Side-chain substitutions in a minibinder against an Ada metal-binding domain

The target was an Ada DNA repair metal-binding domain-containing protein from Pseudomonadota, and the sequence used may represent a single domain of it.

Target sequence: MDEDAMWSAVAHRDRDGDGRFVYAVRTTGVYCRPSCPSRRAKRENVAFHPDATAAEAAGFRPCRRCRPNAPPPALT

Starting binder, a helical minibinder of 87 residues: SDDIDDQIQDALDSAIREAAAEGPEVKAQASDIVQEIEMEGGDNPDAVERLIRRAARNRGLGRRVRRILRKLYRRIRRIIDDWRRRS

Folding the sequences together gives this model.
């Protein structure tokens, strides 16, 4: 996995990264989707995980704003 | 997006580390509050400052957490005031 590319997606809140990876914040203990509108952590406090299952196995909880463990918004 | 955003993040991170030194329950409460501030305040330094002030005045929070938040509030005010002088 190319961490520089993943960080670039997080830094630009790029929706194309959503569903491809999540990022976990060591300070607050949450994980987020790349496009999360919340105030962004510093890169040094971020770890990348392939999905919500991996992030939760590592002890992180889902961000309540971007809901990275939920399916993409309504496909009906 | 530059110097001010890093200084705000350093202050928020420091508050969580200070809370961790008080024990796991204080750390958990402070971490949850910082997450709320980050969710609601976003990239707006003034919104972050106001949310920290409100949290520091919340009598439902533990005494040690409120003390940490008051210290955080004073630090954030200095960061924003310095930034305004340079802008």
């Amino acid at each position: 996995m190319d961490e520089d590319a993943m960080w670039s997606a997080v830094a630009h809140r790029d929706r194309d990264g959503d569903g491809r990876f999540v990022y976990a914040v060591r300070t607050t203990g949450v994980y987020c989707r790349p496009s999360c509108p919340s105030r962004r952590a510093k890169r040094e406090n971020v770890a990348f995980h392939p999905d919500a299952t991996a992030a939760e196995a590592a002890g992180f909880r889902p961000c309540r704003r971007c809901r990275p463990n939920a399916p993409p918004p309504a496909l009906t | 997006s530059d110097d001010i955003d890093d200084q705000i993040q350093d202050a928020l991170d420091s508050a969580i580390r200070e809370a961790a030194a008080e024990g796991p329950e204080v750390k958990a409460q402070a971490s949850d509050i910082v997450q709320e501030i980050e969710m609601e305040g976003g990239d707006n330094p003034d919104a972050v400052e106001r949310l920290i002030r409100r949290a520091a005045r919340n009598r439902g929070l533990g005494r040690r957490v409120r003390r940490i938040l008051r210290k955080l509030y004073r630090r954030i005010r200095r960061i924003i005031d310095d930034w305004r002088r340079r802008s």

The site on the target consisted mostly of loops and was strongly basic, containing Arg13, Arg39, Arg40, Lys42, Arg61, Arg64 and Arg65. Among these lay the uncharged Thr27, Thr28, Pro37, Ser38, Ala41, Asn45 and Cys63, together with Val30 on a strand. The starting binder met this surface with its first two helices and the loop after the second.

All structures and binding effects described here were computed, and none was measured. Each variant was made from, and compared with, the best design up to that point, called the template.

1. Pro45→Ile changed a residue in helix 3 of the binder that had no stable contact with the target. The variant ranked better and became the template. Isoleucine made no lasting contact either, so the interface did not explain the gain. One possibility is that replacing proline, which lacks a backbone amide hydrogen, suited the local helix.

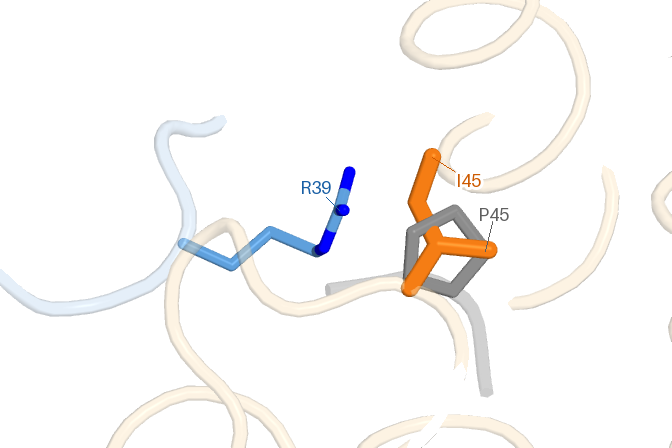
Pro45→Ile with target Arg39, showing the old side chain in gray, the new one in orange and the target residue in blue. These views use one predicted model apiece and draw its polar contacts as dashes; some don't hold up in repeat predictions, and the text doesn't count them.

2. Asp5 in binder helix 1 formed a salt bridge with target Arg39. The substitution Asp5→Tyr was predicted to weaken binding greatly, and the binder could no longer be placed on the target with confidence. A bulky, neutral ring was probably a poor replacement for a carboxylate paired with arginine.

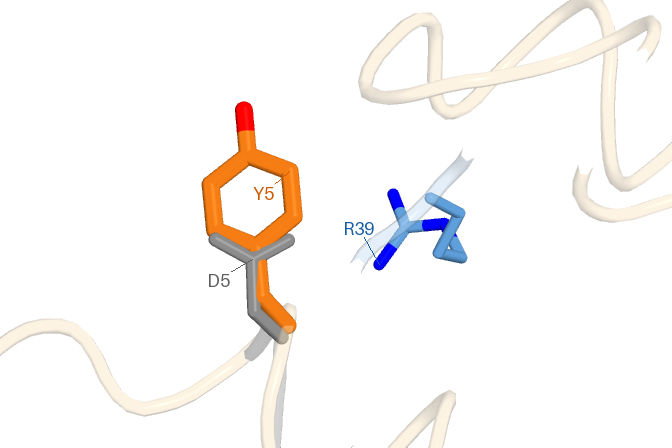
Asp5→Tyr, superimposed on the template's pose, with target Arg39.

3. Met39→Gln altered a helix 2 residue that lay against target Cys63, Arg64 and Arg65 and made a backbone hydrogen bond to Arg65. The result was a large predicted loss. Glutamine kept that bond and the packing with Cys63 and Arg65, but no longer rested on Arg64. Arginine has a hydrocarbon stem beneath its charged tip, which methionine probably covered better than a polar amide could.

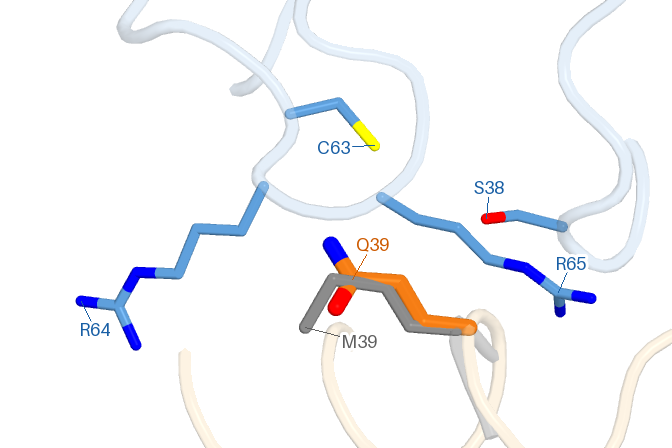
Met39→Gln beside target Ser38, Cys63, Arg64 and Arg65.

4. In Val48→Met, the residue replaced was a helix 3 valine that only grazed target Arg39. This variant was far inferior by the score and gave no reliable model of the complex. So light a contact explained little, although valine's compact shape may have mattered to the binder's own packing near the arginine.

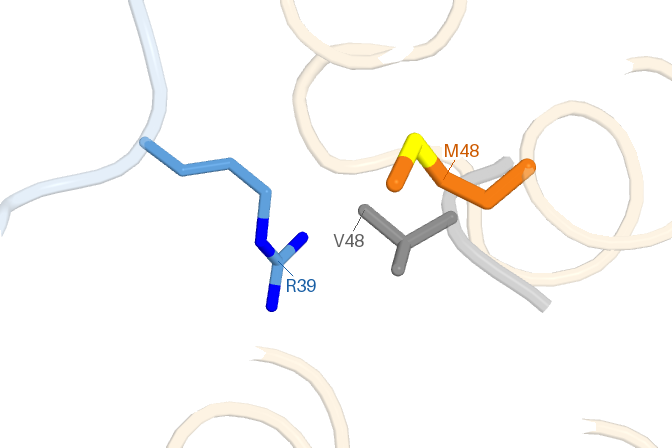
Val48→Met shown with target Arg39.

5. Gln35 in helix 2 touched target Val30 and formed a hydrogen bond with Arg61. Gln35→Tyr was predicted to boost binding and was carried forward. The ring packed against target Thr28, Val30 and Cys63, and the tyrosine hydrogen-bonded to the backbone of Arg64. Elsewhere, binder Ser31 gained a hydrogen bond to the backbone of target Thr27, binder Asp13 stopped packing against that threonine, and binder Asp10 was no longer near the like charge of target Glu44. Fuller coverage of an uncharged patch, secured by a polar bond, was the likely benefit.

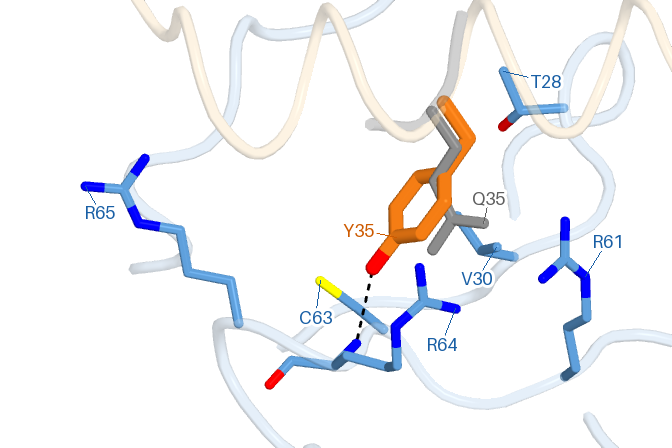
Gln35→Tyr among target Thr28, Val30, Arg61, Cys63 and Arg64.

6. Tyr35→Phe removed the hydroxyl from the same binder residue, which covered that patch and bonded to the backbone of target Arg64. The variant ranked far worse. Phenylalanine still lay on target Thr28, Val30 and Cys63, but the hydrogen bond was gone. The comparison suggested that a ring at this position needed its polar anchor to be useful.

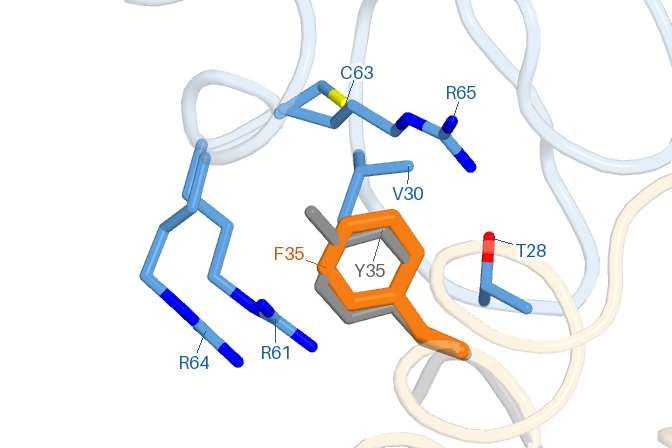
Tyr35→Phe with target Thr28, Val30, Cys63 and Arg64.

7. Met39→Glu placed an acid in helix 2 where methionine now packed against target Arg64 and Arg65. It was predicted to diminish binding sharply. Glutamate packed and hydrogen-bonded with Arg65 and exchanged the packing on Arg64 for a salt bridge, while binder Glu36 lost its own bridge to that arginine. The new charge appeared merely to take a neighbor's partner, at the cost of nonpolar contact.

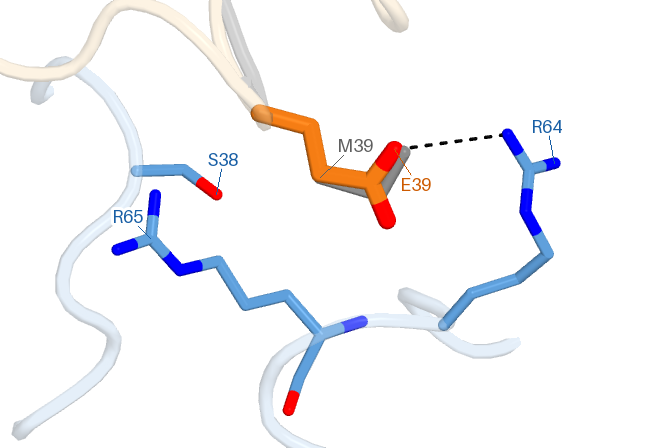
Met39→Glu alongside target Ser38, Arg64 and Arg65.

8. Met39→Gln recurred, this time in the template containing Tyr35, where the methionine rested on target Arg64 and Arg65. Again the predicted loss was large. Glutamine retained the packing and backbone hydrogen bond with Arg65 but gave up Arg64. Finding the same pattern in both backgrounds supported a role for nonpolar contact with that arginine.

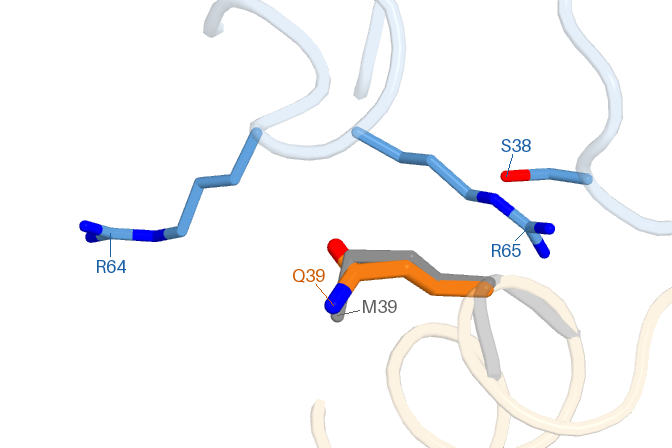
Met39→Gln with target Ser38, Arg64 and Arg65.

9. Tyr35→Gln and Met39→Glu together replaced the helix 2 residues that covered target Thr28, Val30, Cys63, Arg64 and Arg65. The pair ranked worse, though by less than Met39→Glu alone. Gln35 touched target Val30 and bonded to Arg61, while Glu39 packed against target Cys63, Arg64 and Arg65 and hydrogen-bonded with both arginines. Binder Asp32 switched its salt bridge from target Arg61 to Arg64, binder Asp13 and Ile16 gained packing on target Thr27 and Thr28 respectively, and binder Ser31 lost its bond to Thr27. The effects did not seem additive, perhaps because glutamate could pack more fully beside the smaller glutamine.

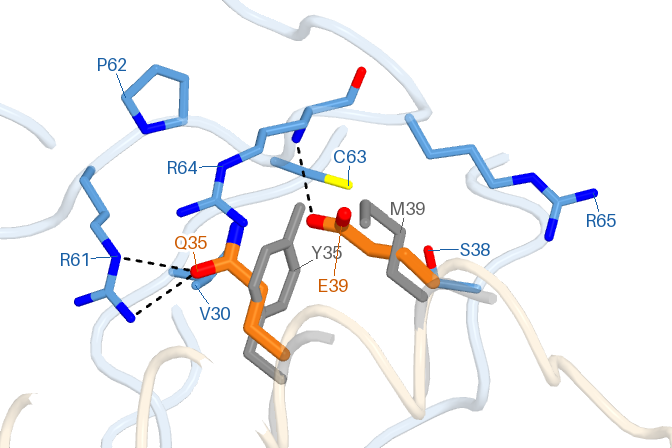
Tyr35→Gln and Met39→Glu with target Val30, Arg61, Cys63, Arg64 and Arg65.

10. Asp10→Tyr exchanged the helix 1 acid that paired with target Lys42 for an aromatic residue. By the score, the variant was far inferior to the template, and no dependable binding geometry emerged. As at binder position 5, loss of a charge pair was a plausible cause, although the added bulk could also have contributed.

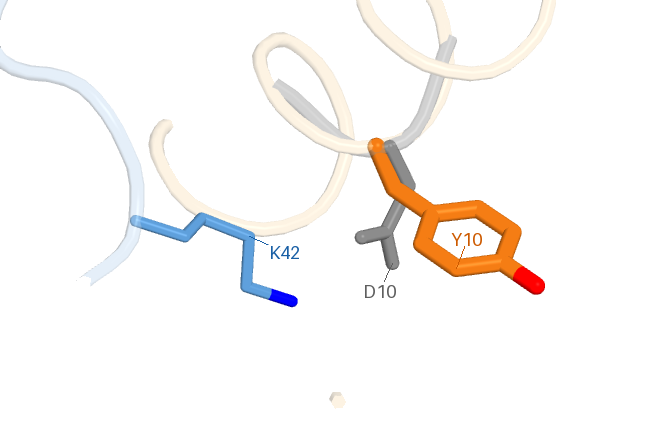
Asp10→Tyr, overlaid on the template's pose, with target Lys42.

11. Further along helix 1, Asp13 was hydrogen-bonded to target Asn45. Asp13→Gly brought a large predicted loss and left the binder's placement uncertain. Glycine has no side chain to make such a bond and also tends to destabilize helices, so both the contact and its support may have suffered.

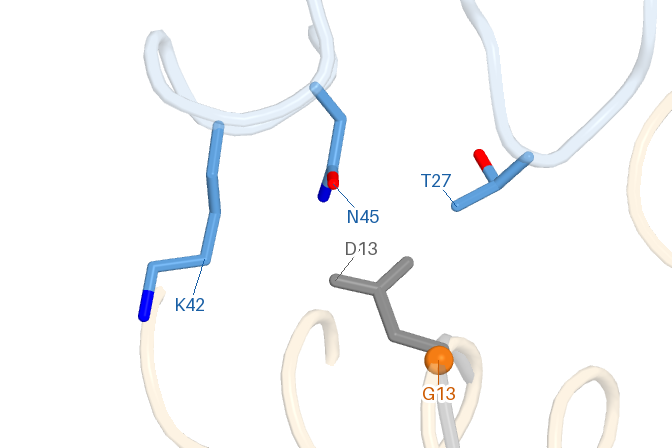
Asp13→Gly, placed on the template's pose, with target Thr27, Lys42 and Asn45.

12. Leu12→Tyr enlarged a helix 1 residue that had only marginal contact with target Arg39. The substitution was predicted to weaken binding severely, and the complex could not be modelled with confidence. The old contact offered little explanation. Leucine may have served mainly in packing the binder's helices, in a space unsuited to tyrosine.

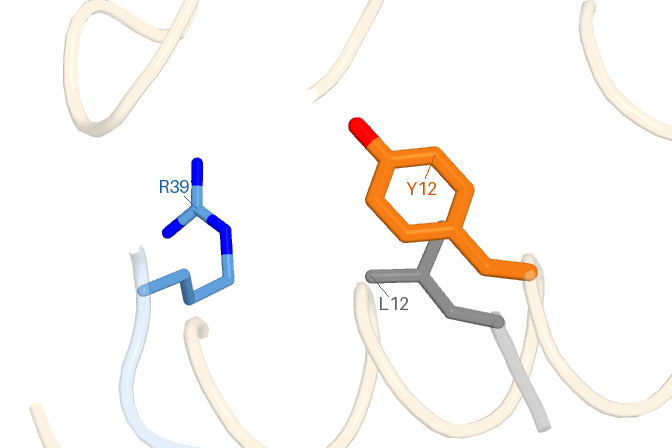
Leu12→Tyr shown with target Arg39.

13. Asp43, in the binder loop after helix 2, made a salt bridge with target Arg13. With Asp43→His, the design ranked far worse. Histidine nevertheless formed hydrogen bonds to target Arg13, Arg39 and the backbone of Arg40, and packed against Arg39. That arginine also gained a backbone hydrogen bond from binder Asp5 and lost its packing with binder Gln9. On so basic a surface, a wider set of neutral contacts apparently could not make up for a negative charge.

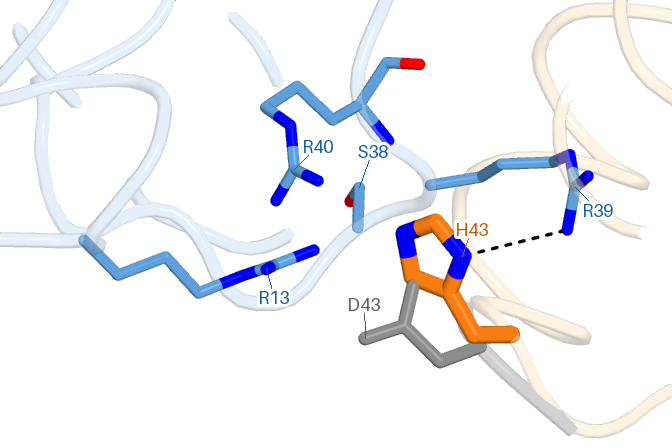
Asp43→His among target Arg13, Ser38, Arg39 and Arg40.

14. Gly42→Leu added a side chain in the same loop, where the glycine backbone hydrogen-bonded to target Arg39. A large predicted loss followed, with no trustworthy bound arrangement. Glycine can adopt backbone angles that are costly for other residues, so leucine may have distorted the turn or simply crowded the target.

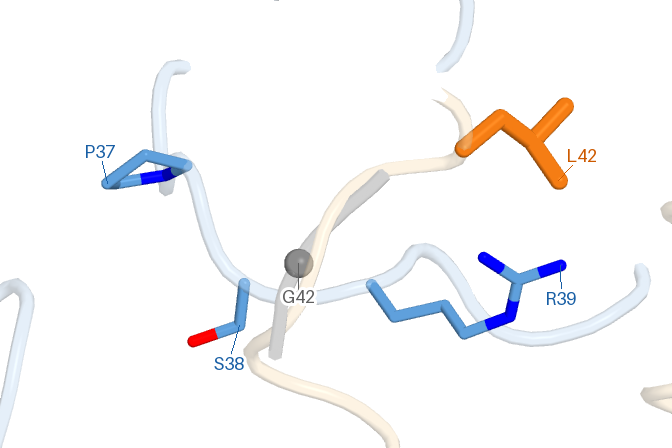
Gly42→Leu, superimposed on the template's pose, with target Pro37, Ser38 and Arg39.

15. Val48→Gln put a polar side chain at the helix 3 position that lightly brushed target Arg39. It was predicted to diminish binding greatly. Glutamine's own contact was just as faint, but Arg39 lost its packing with binder Gln9 and its hydrogen bond to the backbone of binder Gly42. Since methionine had also fared badly, a longer side chain of either polarity seemed to disturb the surroundings of this arginine.

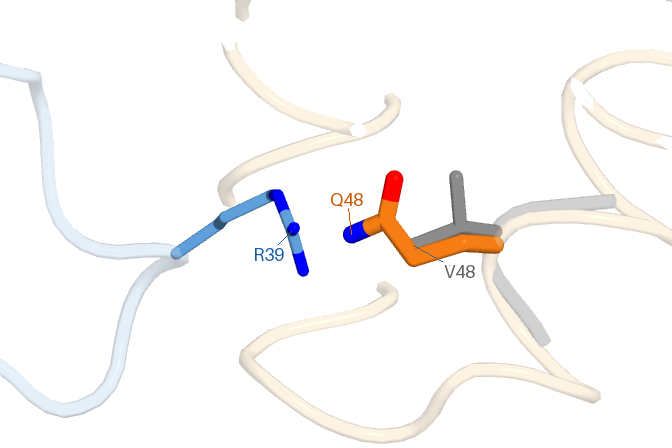
Val48→Gln shown with target Arg39.

16. Asp13→Glu lengthened the helix 1 acid bonded to target Asn45 by one methylene group. The variant was inferior by the score. Glutamate preserved the hydrogen bond but came close to target Glu44, and repulsion between the acids probably accounted for the loss. Aspartate appeared long enough to reach its partner and short enough to avoid that encounter.

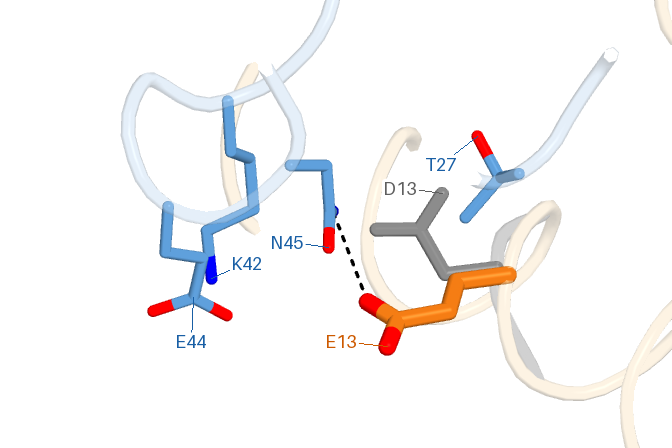
Asp13→Glu with target Thr27, Lys42, Glu44 and Asn45.

17. Ser31→Ala and Glu38→Met were made together in helix 2. The serine had hydrogen-bonded to the backbone of target Thr27, while the glutamate had packed against target Arg39 and shared a backbone-to-backbone hydrogen bond with it. The combination was predicted to strengthen binding and became the template. Ala31 only skimmed target Thr27 and Thr28, whereas Met38 kept the interactions with Arg39 and added packing on target Ala41. The extra nonpolar contact or alanine's preference for helices may have helped, but neither substitution was tested alone.

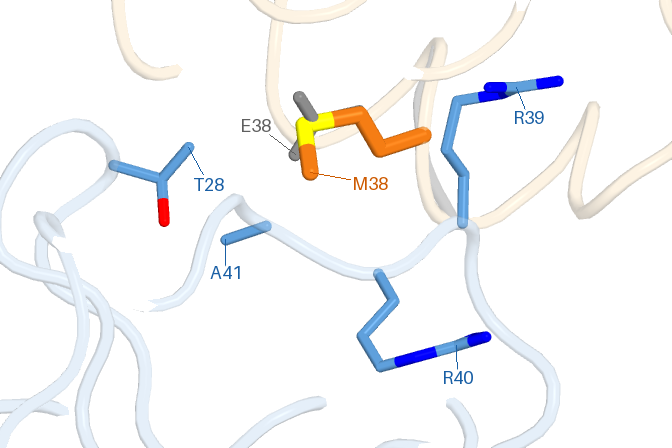
Glu38→Met with target Thr28, Arg39, Arg40 and Ala41.

18. Glu40→Leu removed a charge near the end of helix 2, where the glutamate just reached target Arg65. This variant ranked far worse. Leucine had no persistent contact with the target, and the interactions of the adjoining binder loop changed: the backbone hydrogen bond to target Arg39 passed from Gly42 to Gly41, and Asp43 lost its salt bridge with target Arg13. The cost was probably indirect, arising from a shift in that loop.

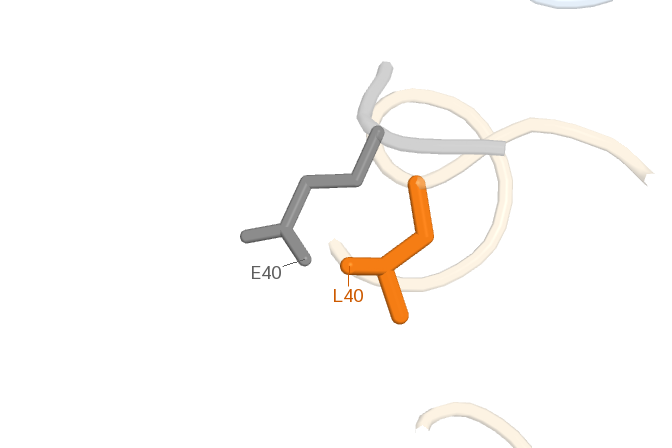
Glu40→Leu, with no target residue near enough to be drawn.

19. Tyr35→Gln and Glu36→Lys changed neighbors in helix 2. The tyrosine had covered target Thr28, Val30 and Cys63 and bonded to the backbone of Arg64, with which the glutamate formed a salt bridge. The outcome was a predicted loss, and the template was retained. Gln35 packed only against Thr28 and Val30, and Lys36 brought a positive charge close to Arg64. Both reduced contact and repulsion were plausible causes, and their shares could not be separated. The contacts did not explain why this loss was milder than that of Tyr35→Phe.

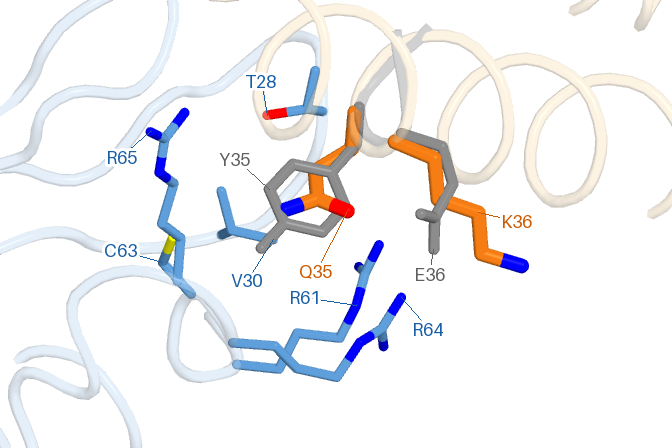
Tyr35→Gln and Glu36→Lys with target Thr28, Val30, Cys63 and Arg64.

The best design overall was variant 17, which carried Ser31→Ala, Gln35→Tyr, Glu38→Met and Pro45→Ile. It ranked far better than the starting binder, and its interface was predicted with confidence.

Final sequence: SDDIDDQIQDALDSAIREAAAEGPEVKAQAADIVYEIMMEGGDNIDAVERLIRRAARNRGLGRRVRRILRKLYRRIRRIIDDWRRRS

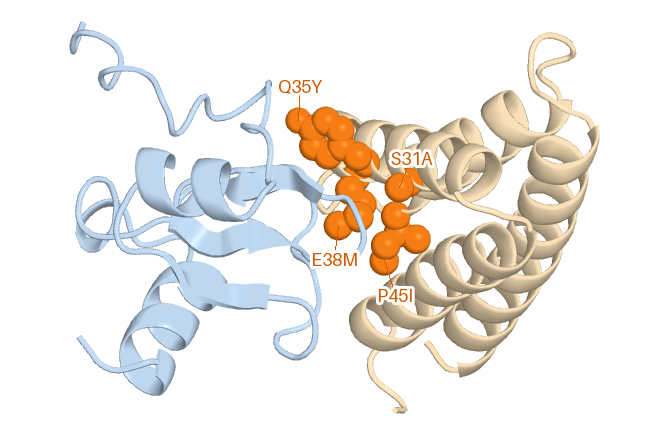
The whole final complex, with the target in pale blue, the binder in pale orange and the side chains that differ from the start as orange spheres.

For this target, the predictions favored a binder with acids placed against particular basic residues. Binder Asp5, Asp10 and Asp43 paired with target Arg39, Lys42 and Arg13 respectively, and each replacement tried brought a large predicted loss. Binder Asp32 and Glu36 paired with target Arg61 and Arg64, although neither was tested in isolation. At binder position 13, the short aspartate was preferred, reaching target Asn45 while staying clear of Glu44.

Along helix 2, the predictions favored side chains that packed closely against the target. Binder position 35 did best with tyrosine, whose ring covered the uncharged patch around target Val30 and whose hydroxyl could bond to the Arg64 backbone. Position 39 did best with methionine against target Arg64 and Arg65. Binder Ala31 and Met38 were favored as a pair, and Ile45 was preferred to proline despite having no steady contact.

The changes to avoid, by these predictions, included polar replacements for binder Met39, even an acid able to form a salt bridge, and probably any substitution that brought like charges together. Binder Leu12, Glu40, Gly42 and Val48 made little or no side-chain contact with the target, yet were also best left alone, possibly because they maintained the shape of the helices and loop around target Arg39.